# Side-chain replacements in a minibinder against an archaeal TIGR00295 family protein

The target was a TIGR00295 family protein from Archaea.

Target sequence: MSIQLLRSVGCPDWVIEHSLAVKKKAMELSENLPVDRELVKTGALLHDIGRSVSSGVDHAVEGARILRDLGYPPEVVRIVERHVGAGIPPDEAETLGLPPGDYMPETLEEKIVAHADNLLNGSEEVDIDFVIEKWSRRLGKDHPSIERLKKLHAELLG

Starting binder sequence: SEALEALKAFRKVFLKAAKKEGLSKEDVKEFEKAYKKAVKNEKKFSRRALKLIRNMIDDFRENGKAILMLRLFRWLLRRFLKQ

The predicted pose of the binder on its target:
Amino acid sequence: MSIQLLRSVGCPDWVIEHSLAVKKKAMELSENLPVDRELVKTGALLHDIGRSVSSGVDHAVEGARILRDLGYPPEVVRIVERHVGAGIPPDEAETLGLPPGDYMPETLEEKIVAHADNLLNGSEEVDIDFVIEKWSRRLGKDHPSIERLKKLHAELLG
Amino acid sequence: SEALEALKAFRKVFLKAAKKEGLSKEDVKEFEKAYKKAVKNEKKFSRRALKLIRNMIDDFRENGKAILMLRLFRWLLRRFLKQ
Repeated sequence: MSIQLLRSVGCPDWVIEHSLAVKKKAMELSENLPVDRELVKTGALLHDIGRSVSSGVDHAVEGARILRDLGYPPEVVRIVERHVGAGIPPDEAETLGLPPGDYMPETLEEKIVAHADNLLNGSEEVDIDFVIEKWSRRLGKDHPSIERLKKLHAELLG
Repeated sequence: SEALEALKAFRKVFLKAAKKEGLSKEDVKEFEKAYKKAVKNEKKFSRRALKLIRNMIDDFRENGKAILMLRLFRWLLRRFLKQ
């Protein structure tokens, strides 16, 4: 049903393919962790739904808005709203032009979906060293998000 | 018109799902209100909006969840019709 929703709101095929890969990775990361596995599955499948209306960093905020309008529970909405990178703290959200707020993942389910997304390049799984190098090139090796990425990875896979 | 045909087909799929799932009279009334608004504005539907209506018909024909269909339909109308 979640894939049908992505089509219904107009997500392109590559978003659907990516979302399936993220779901598979998120369920793997969830093994032997004390999480609501259905919540992780749903959040992973829907995390990029906002790409139906935005190609920018605000797709998480737009996705959260769509799901809120459709009556999804707050737990799912928060997963989607907080899934970009290793989270976006309020000062970075302001710099990026996002609505004021804290977009840092808090629950284990939120962290798993965000990081499963990080460990994919499109629909291809990549290791953490690839991701660190990719982010370093884009943001600079001293960007605070890189330390957040390392901390998130250690928390989930350490 | 293409819009009217798509809207009628979507209504048929919705009503079948609503009956099977025992949707409340209030929710069915809410759908019918949205449907009447959509029919009145059928000439305003872009080609993209029509594609989404057809996607919803195909996606929900056999496995519809009526309350989700209602909410999606209302979302689509808010996005693509000016009021």

All structures and effects on binding described here were predicted by computation, and none was measured.

## Trial 1: D to K at position 59 and L to E at position 68

Two replacements in the starting binder, D to K at position 59 and L to E at position 68, together produced a large predicted loss of binding. In binder helix 3, D59 had rested against target Q4, formed a salt bridge with target R7 and hydrogen-bonded to target S8. L68, in helix 4, had only grazed target M1 and Y72.

The variant could not be placed reliably on the target. A lysine may have been repelled by target R7, and a glutamate may have been poorly suited to a site that had held a hydrophobic side chain, but the two effects could not be separated. The starting design remained the reference, the running best on which each trial was built and against which it was judged.

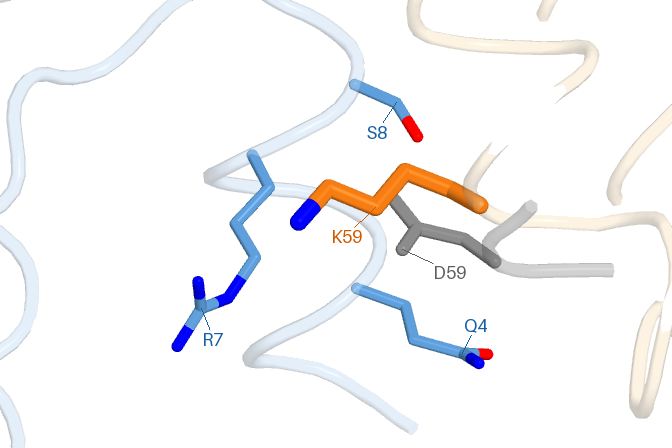
D to K at binder position 59 with target Q4, R7 and S8; close-ups show the old side chain in gray, the new one in orange and target residues in blue. These views use one predicted model apiece and draw its polar contacts as dashes; the text follows the consensus of the predictions, so the two can differ.

## Trial 2: D to L at position 59

Replacement of D to L at position 59 was predicted to boost binding. The binder gave up the salt bridge to target R7 and the hydrogen bond to target S8 at this position, while the leucine kept contact with target Q4 and also reached M1. Exposed polar interactions compete with water, so nonpolar contact with the methionine may have been worth more than the bonds it displaced. The L59 variant became the reference.

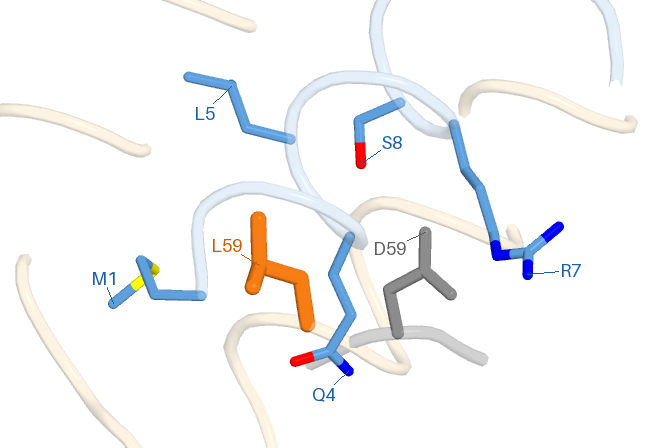
D to L at binder position 59, with target M1, Q4, L5, R7 and S8.

## Trial 3: R to H at position 79

A predicted loss followed the replacement of R to H at position 79. From binder helix 4, the arginine had hydrogen-bonded to the target backbone at V9 and S52, whereas the histidine only brushed target V53. Histidine is shorter and usually uncharged, and it probably could not reach the same backbone carbonyls. R79 was retained.

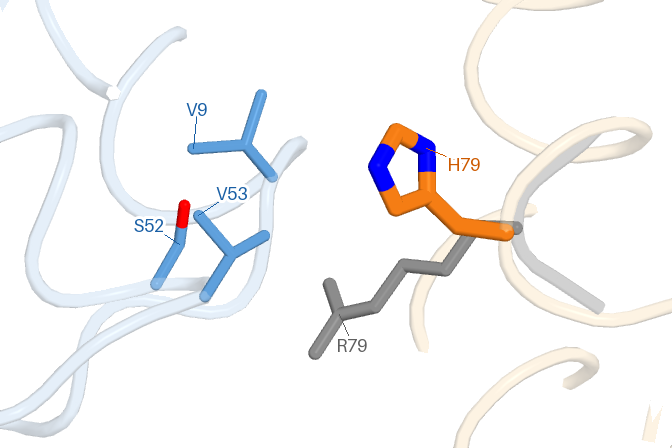
R to H at binder position 79, with target V9, S52 and V53.

## Trial 4: L to I at position 72

Changing L to I at position 72 was predicted to diminish binding sharply. L72, in binder helix 4, had nestled against target L5 and L70, and no dependable complex was obtained with isoleucine. The two side chains are equal in size, but isoleucine branches next to the backbone and favors helices less. The result suggested that this hydrophobic patch depended on shape as well as nonpolar character. The reference kept L72.

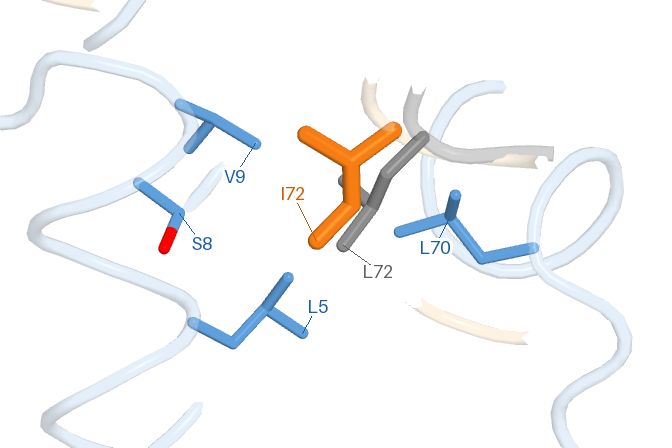
L to I at binder position 72, with target L5, S8, V9 and L70.

## Trial 5: D to E at position 58

Predicted binding was essentially unchanged by D to E at position 58. The aspartate, in binder helix 3, had made marginal contact with target Q4, and the glutamate had no persistent partner on the target. Keeping the charge at the edge of the interface apparently mattered little in this setting. The replacement was not carried forward.

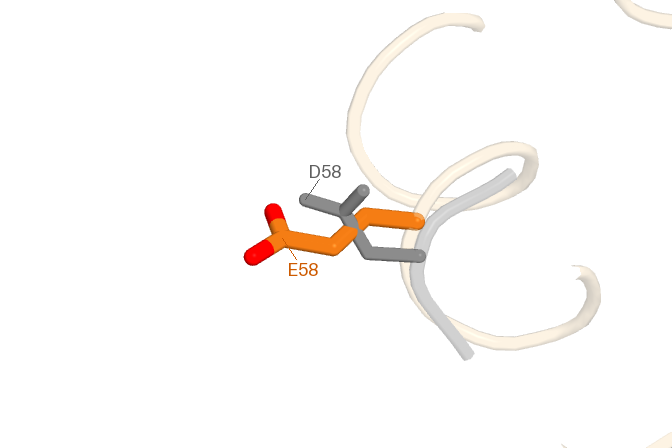
D to E at binder position 58, with no target residue near enough to be drawn.

## Trial 6: A to G at position 38 and W to I at position 75

The combination of A to G at position 38 and W to I at position 75 gave a predicted loss. Position 38, in binder helix 2, did not engage the target with either residue. In the reference, W75 of helix 4 lay against target V9. The isoleucine met target L70 instead, and binder R79 lost its hydrogen bond to the backbone of target S52.

Removing the broad indole ring may have loosened this end of the interface, although glycine could also have destabilized helix 2. Neither replacement was tested alone, and both were discarded.

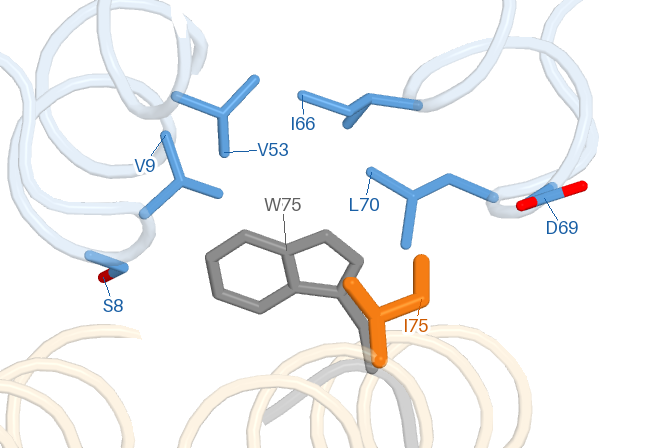
W to I at binder position 75, with target S8, V9, V53, I66, D69 and L70.

## Trial 7: L to I at position 52

With L to I at position 52, the predicted loss was large. The leucine, in binder helix 3, had fitted against target V9 and G10, where a target helix gives way to a loop. The variant's position on the target was uncertain, so its contacts could not be described. As at position 72, moving the branch point may have spoiled a close fit or strained the helix. L52 stayed in the reference.

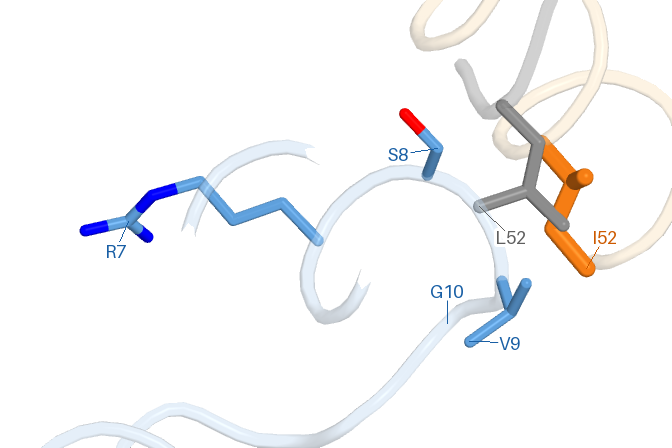
L to I at binder position 52, with target R7, S8, V9 and G10.

## Trial 8: L to I at position 68

The replacement of L to I at position 68 was predicted to diminish binding greatly. Although its contacts had been slight in the starting design, binder L68 sat against target L70 in the reference. The isoleucine variant yielded no trustworthy binding geometry. Hydrophobicity alone thus appeared insufficient here too, and leucine was kept.

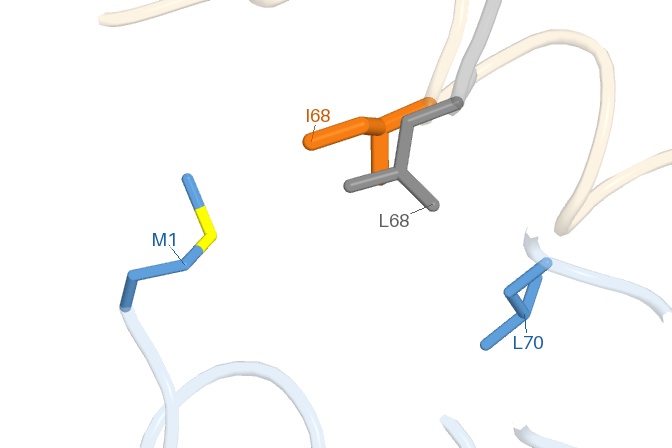
L to I at binder position 68, with target M1 and L70.

## Trial 9: L to H at position 59

Changing L to H at position 59 caused a large predicted loss. The leucine had lain against target M1 and Q4, and with histidine the complex could no longer be modelled with confidence. Polarity was unlikely to be the whole explanation, because the original aspartate had formed well-defined contacts. The rigid imidazole ring may have offered neither the nonpolar fit of leucine nor the charge pairing of aspartate. The reference retained L59.

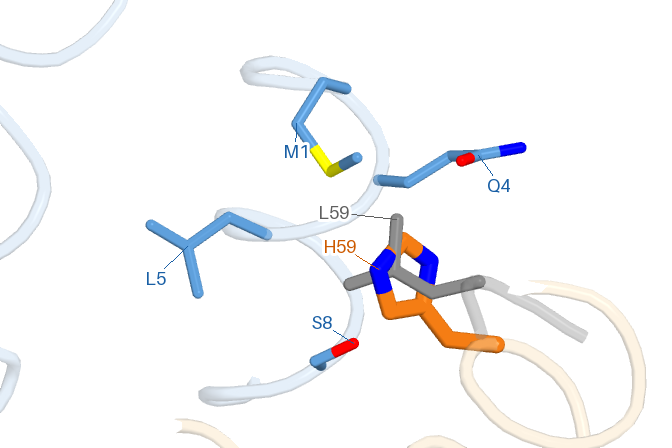
L to H at binder position 59, with target M1, Q4, L5 and S8.

## Trial 10: L to F at position 76

A predicted gain came from L to F at position 76. Neither side chain at this site in binder helix 4 touched the target consistently, so the contacts did not explain the result. The larger ring might have altered the binder's own packing next to W75. F76 was carried into the new reference.

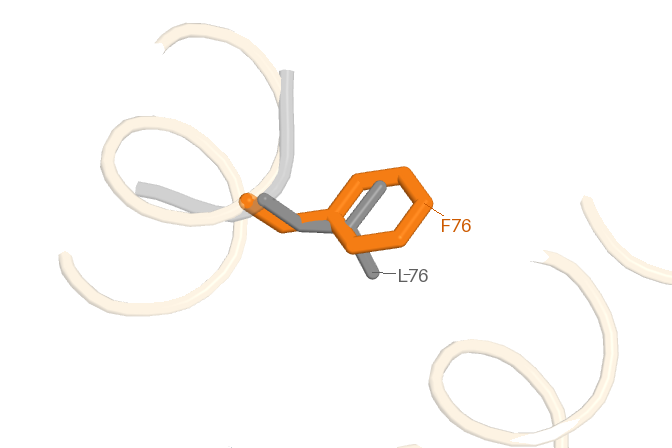
L to F at binder position 76, with no target residue near enough to be drawn.

## Trial 11: N to G at position 63

The replacement of N to G at position 63 was predicted to boost binding. The asparagine, in the binder loop between helices 3 and 4, had leaned on target M1, which the glycine only skimmed. Binder K65 also lost its contact with M1. In exchange, binder N55 gained a backbone hydrogen bond to target Q4, and binder E62 came to rest against that same residue.

Glycine can adopt backbone angles that are difficult for other residues, and it may have let the loop relax so that helix 3 sat better on the target. This variant became the reference.

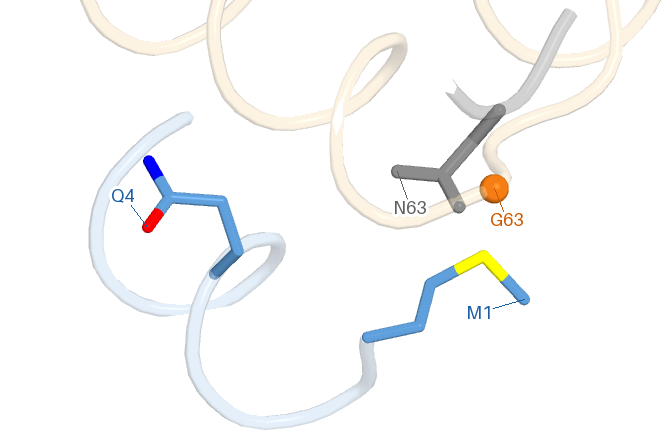
N to G at binder position 63, with target M1 and Q4.

## Trial 12: K to P at position 65

Changing K to P at position 65 left predicted binding about level. This loop lysine no longer had a regular target contact, and the proline touched target M1 only lightly. Elsewhere, binder R48 lost its hydrogen bond to the backbone of target G10. The loop seemed to tolerate the more rigid residue without net benefit, and the reference kept K65.

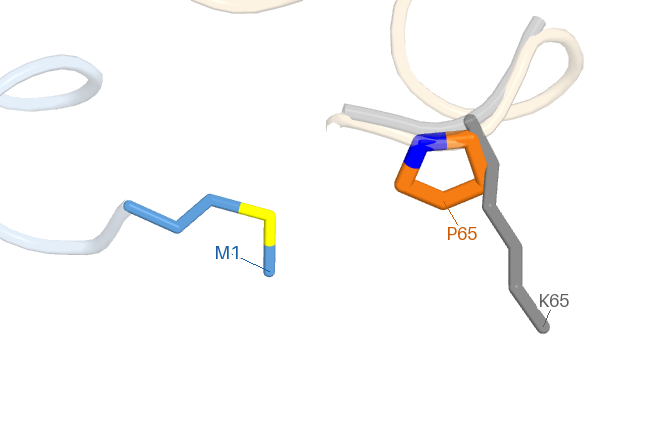
K to P at binder position 65, with target M1.

## Trial 13: D to E at position 58 and G to A at position 64

Together, D to E at position 58 and G to A at position 64 yielded a predicted gain. Binder E58 settled against target Q4, which the shorter aspartate had scarcely reached. Loop position 64 stayed in faint contact with target M1, and binder E62 gained a hydrogen bond to the M1 backbone.

The glutamate alone had been neutral in trial 5, but that reference lacked F76 and G63. The gain could therefore have reflected a loop steadied by alanine, a glutamate better placed in its new context, or both. Both replacements entered the reference.

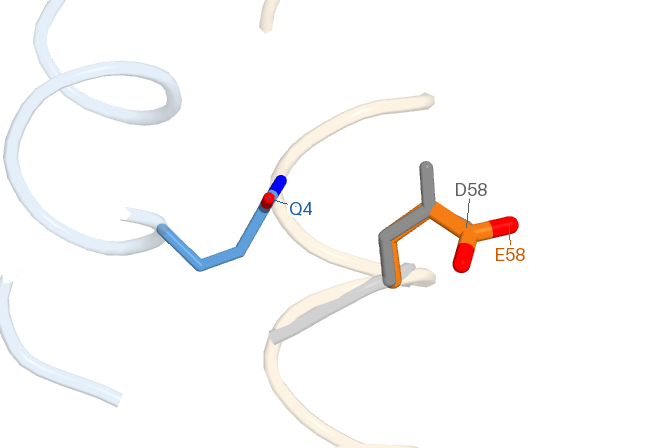
D to E at binder position 58, with target Q4.

## Trial 14: E to K at position 26

No appreciable change in predicted binding accompanied E to K at position 26. Neither residue at this site in binder helix 2 made a lasting contact with the target, which probably explained why a charge reversal was tolerated. E26 was retained.

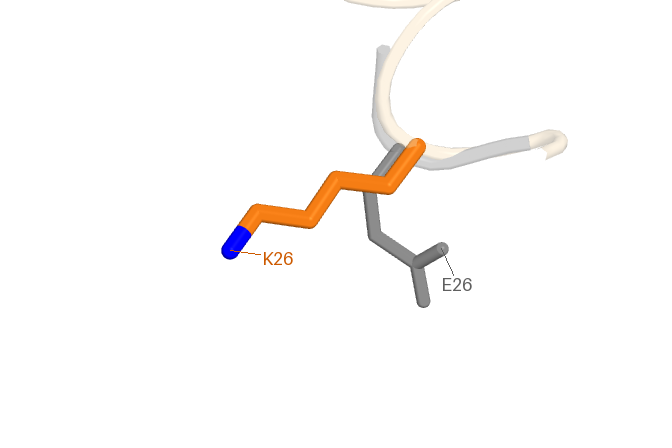
E to K at binder position 26, with no target residue near enough to be drawn.

## Trial 15: F to A at position 60

Changing F to A at position 60 was predicted to boost binding. F60, in binder helix 3, had contacted target M1 in the starting design but no longer did so consistently in the reference, and the alanine gained no stable contact. The contacts therefore offered no explanation, although removing a bulky ring might have helped the neighboring helix and loop to settle. A60 was adopted.

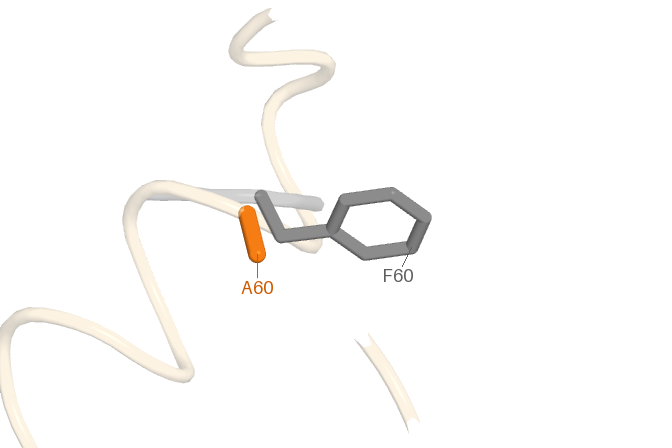
F to A at binder position 60, with no target residue near enough to be drawn.

## The final design

The design from trial 15 was the best overall, with a large predicted gain over the start and a confidently modelled interface. It carried D to E at position 58, D to L at position 59, F to A at position 60, N to G at position 63, G to A at position 64 and L to F at position 76.

Final binder sequence: SEALEALKAFRKVFLKAAKKEGLSKEDVKEFEKAYKKAVKNEKKFSRRALKLIRNMIELAREGAKAILMLRLFRWFLRRFLKQ

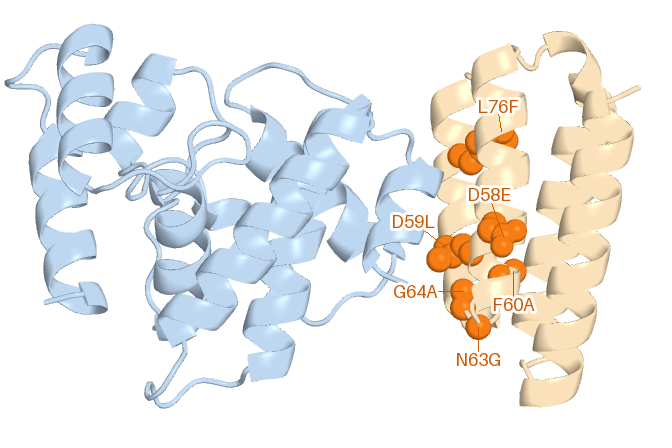
The whole final complex, with the target in pale blue, the binder in pale orange and side chains that differ from the start as orange spheres.

## What the predictions favored

The predictions favored a hydrophobic center built from binder helices 3 and 4. L52 covered target V9 and G10, L59 met target M1, Q4 and L5, L68 lay against target L70, and L72 spanned target L5 and L70. Leucine was the preferred residue among those tried at each of these sites. The large aromatic W75 extended the patch over target V9 and I66, although it was replaced only as part of a pair.

Polar binder side chains lined the rim. R48 and R71 hydrogen-bonded to the target backbone at G10 and L70, respectively, and R78 formed a salt bridge with target D69. N55 engaged target Q4, R7 and S8, while E58 and E62 contacted target Q4 and E62 also bonded to the M1 backbone. Arginine was favored over histidine at binder position 79, where it ended against target V53. Small residues at binder positions 60 and 63 and phenylalanine at 76 appeared to help indirectly.

The predictions argued most strongly against isoleucine at binder positions 52, 68 and 72, histidine at 59, and the charged pairing of K59 with E68. They also disfavored G38 combined with I75. At the center of this interface, even a chemically conservative replacement could carry a large predicted loss.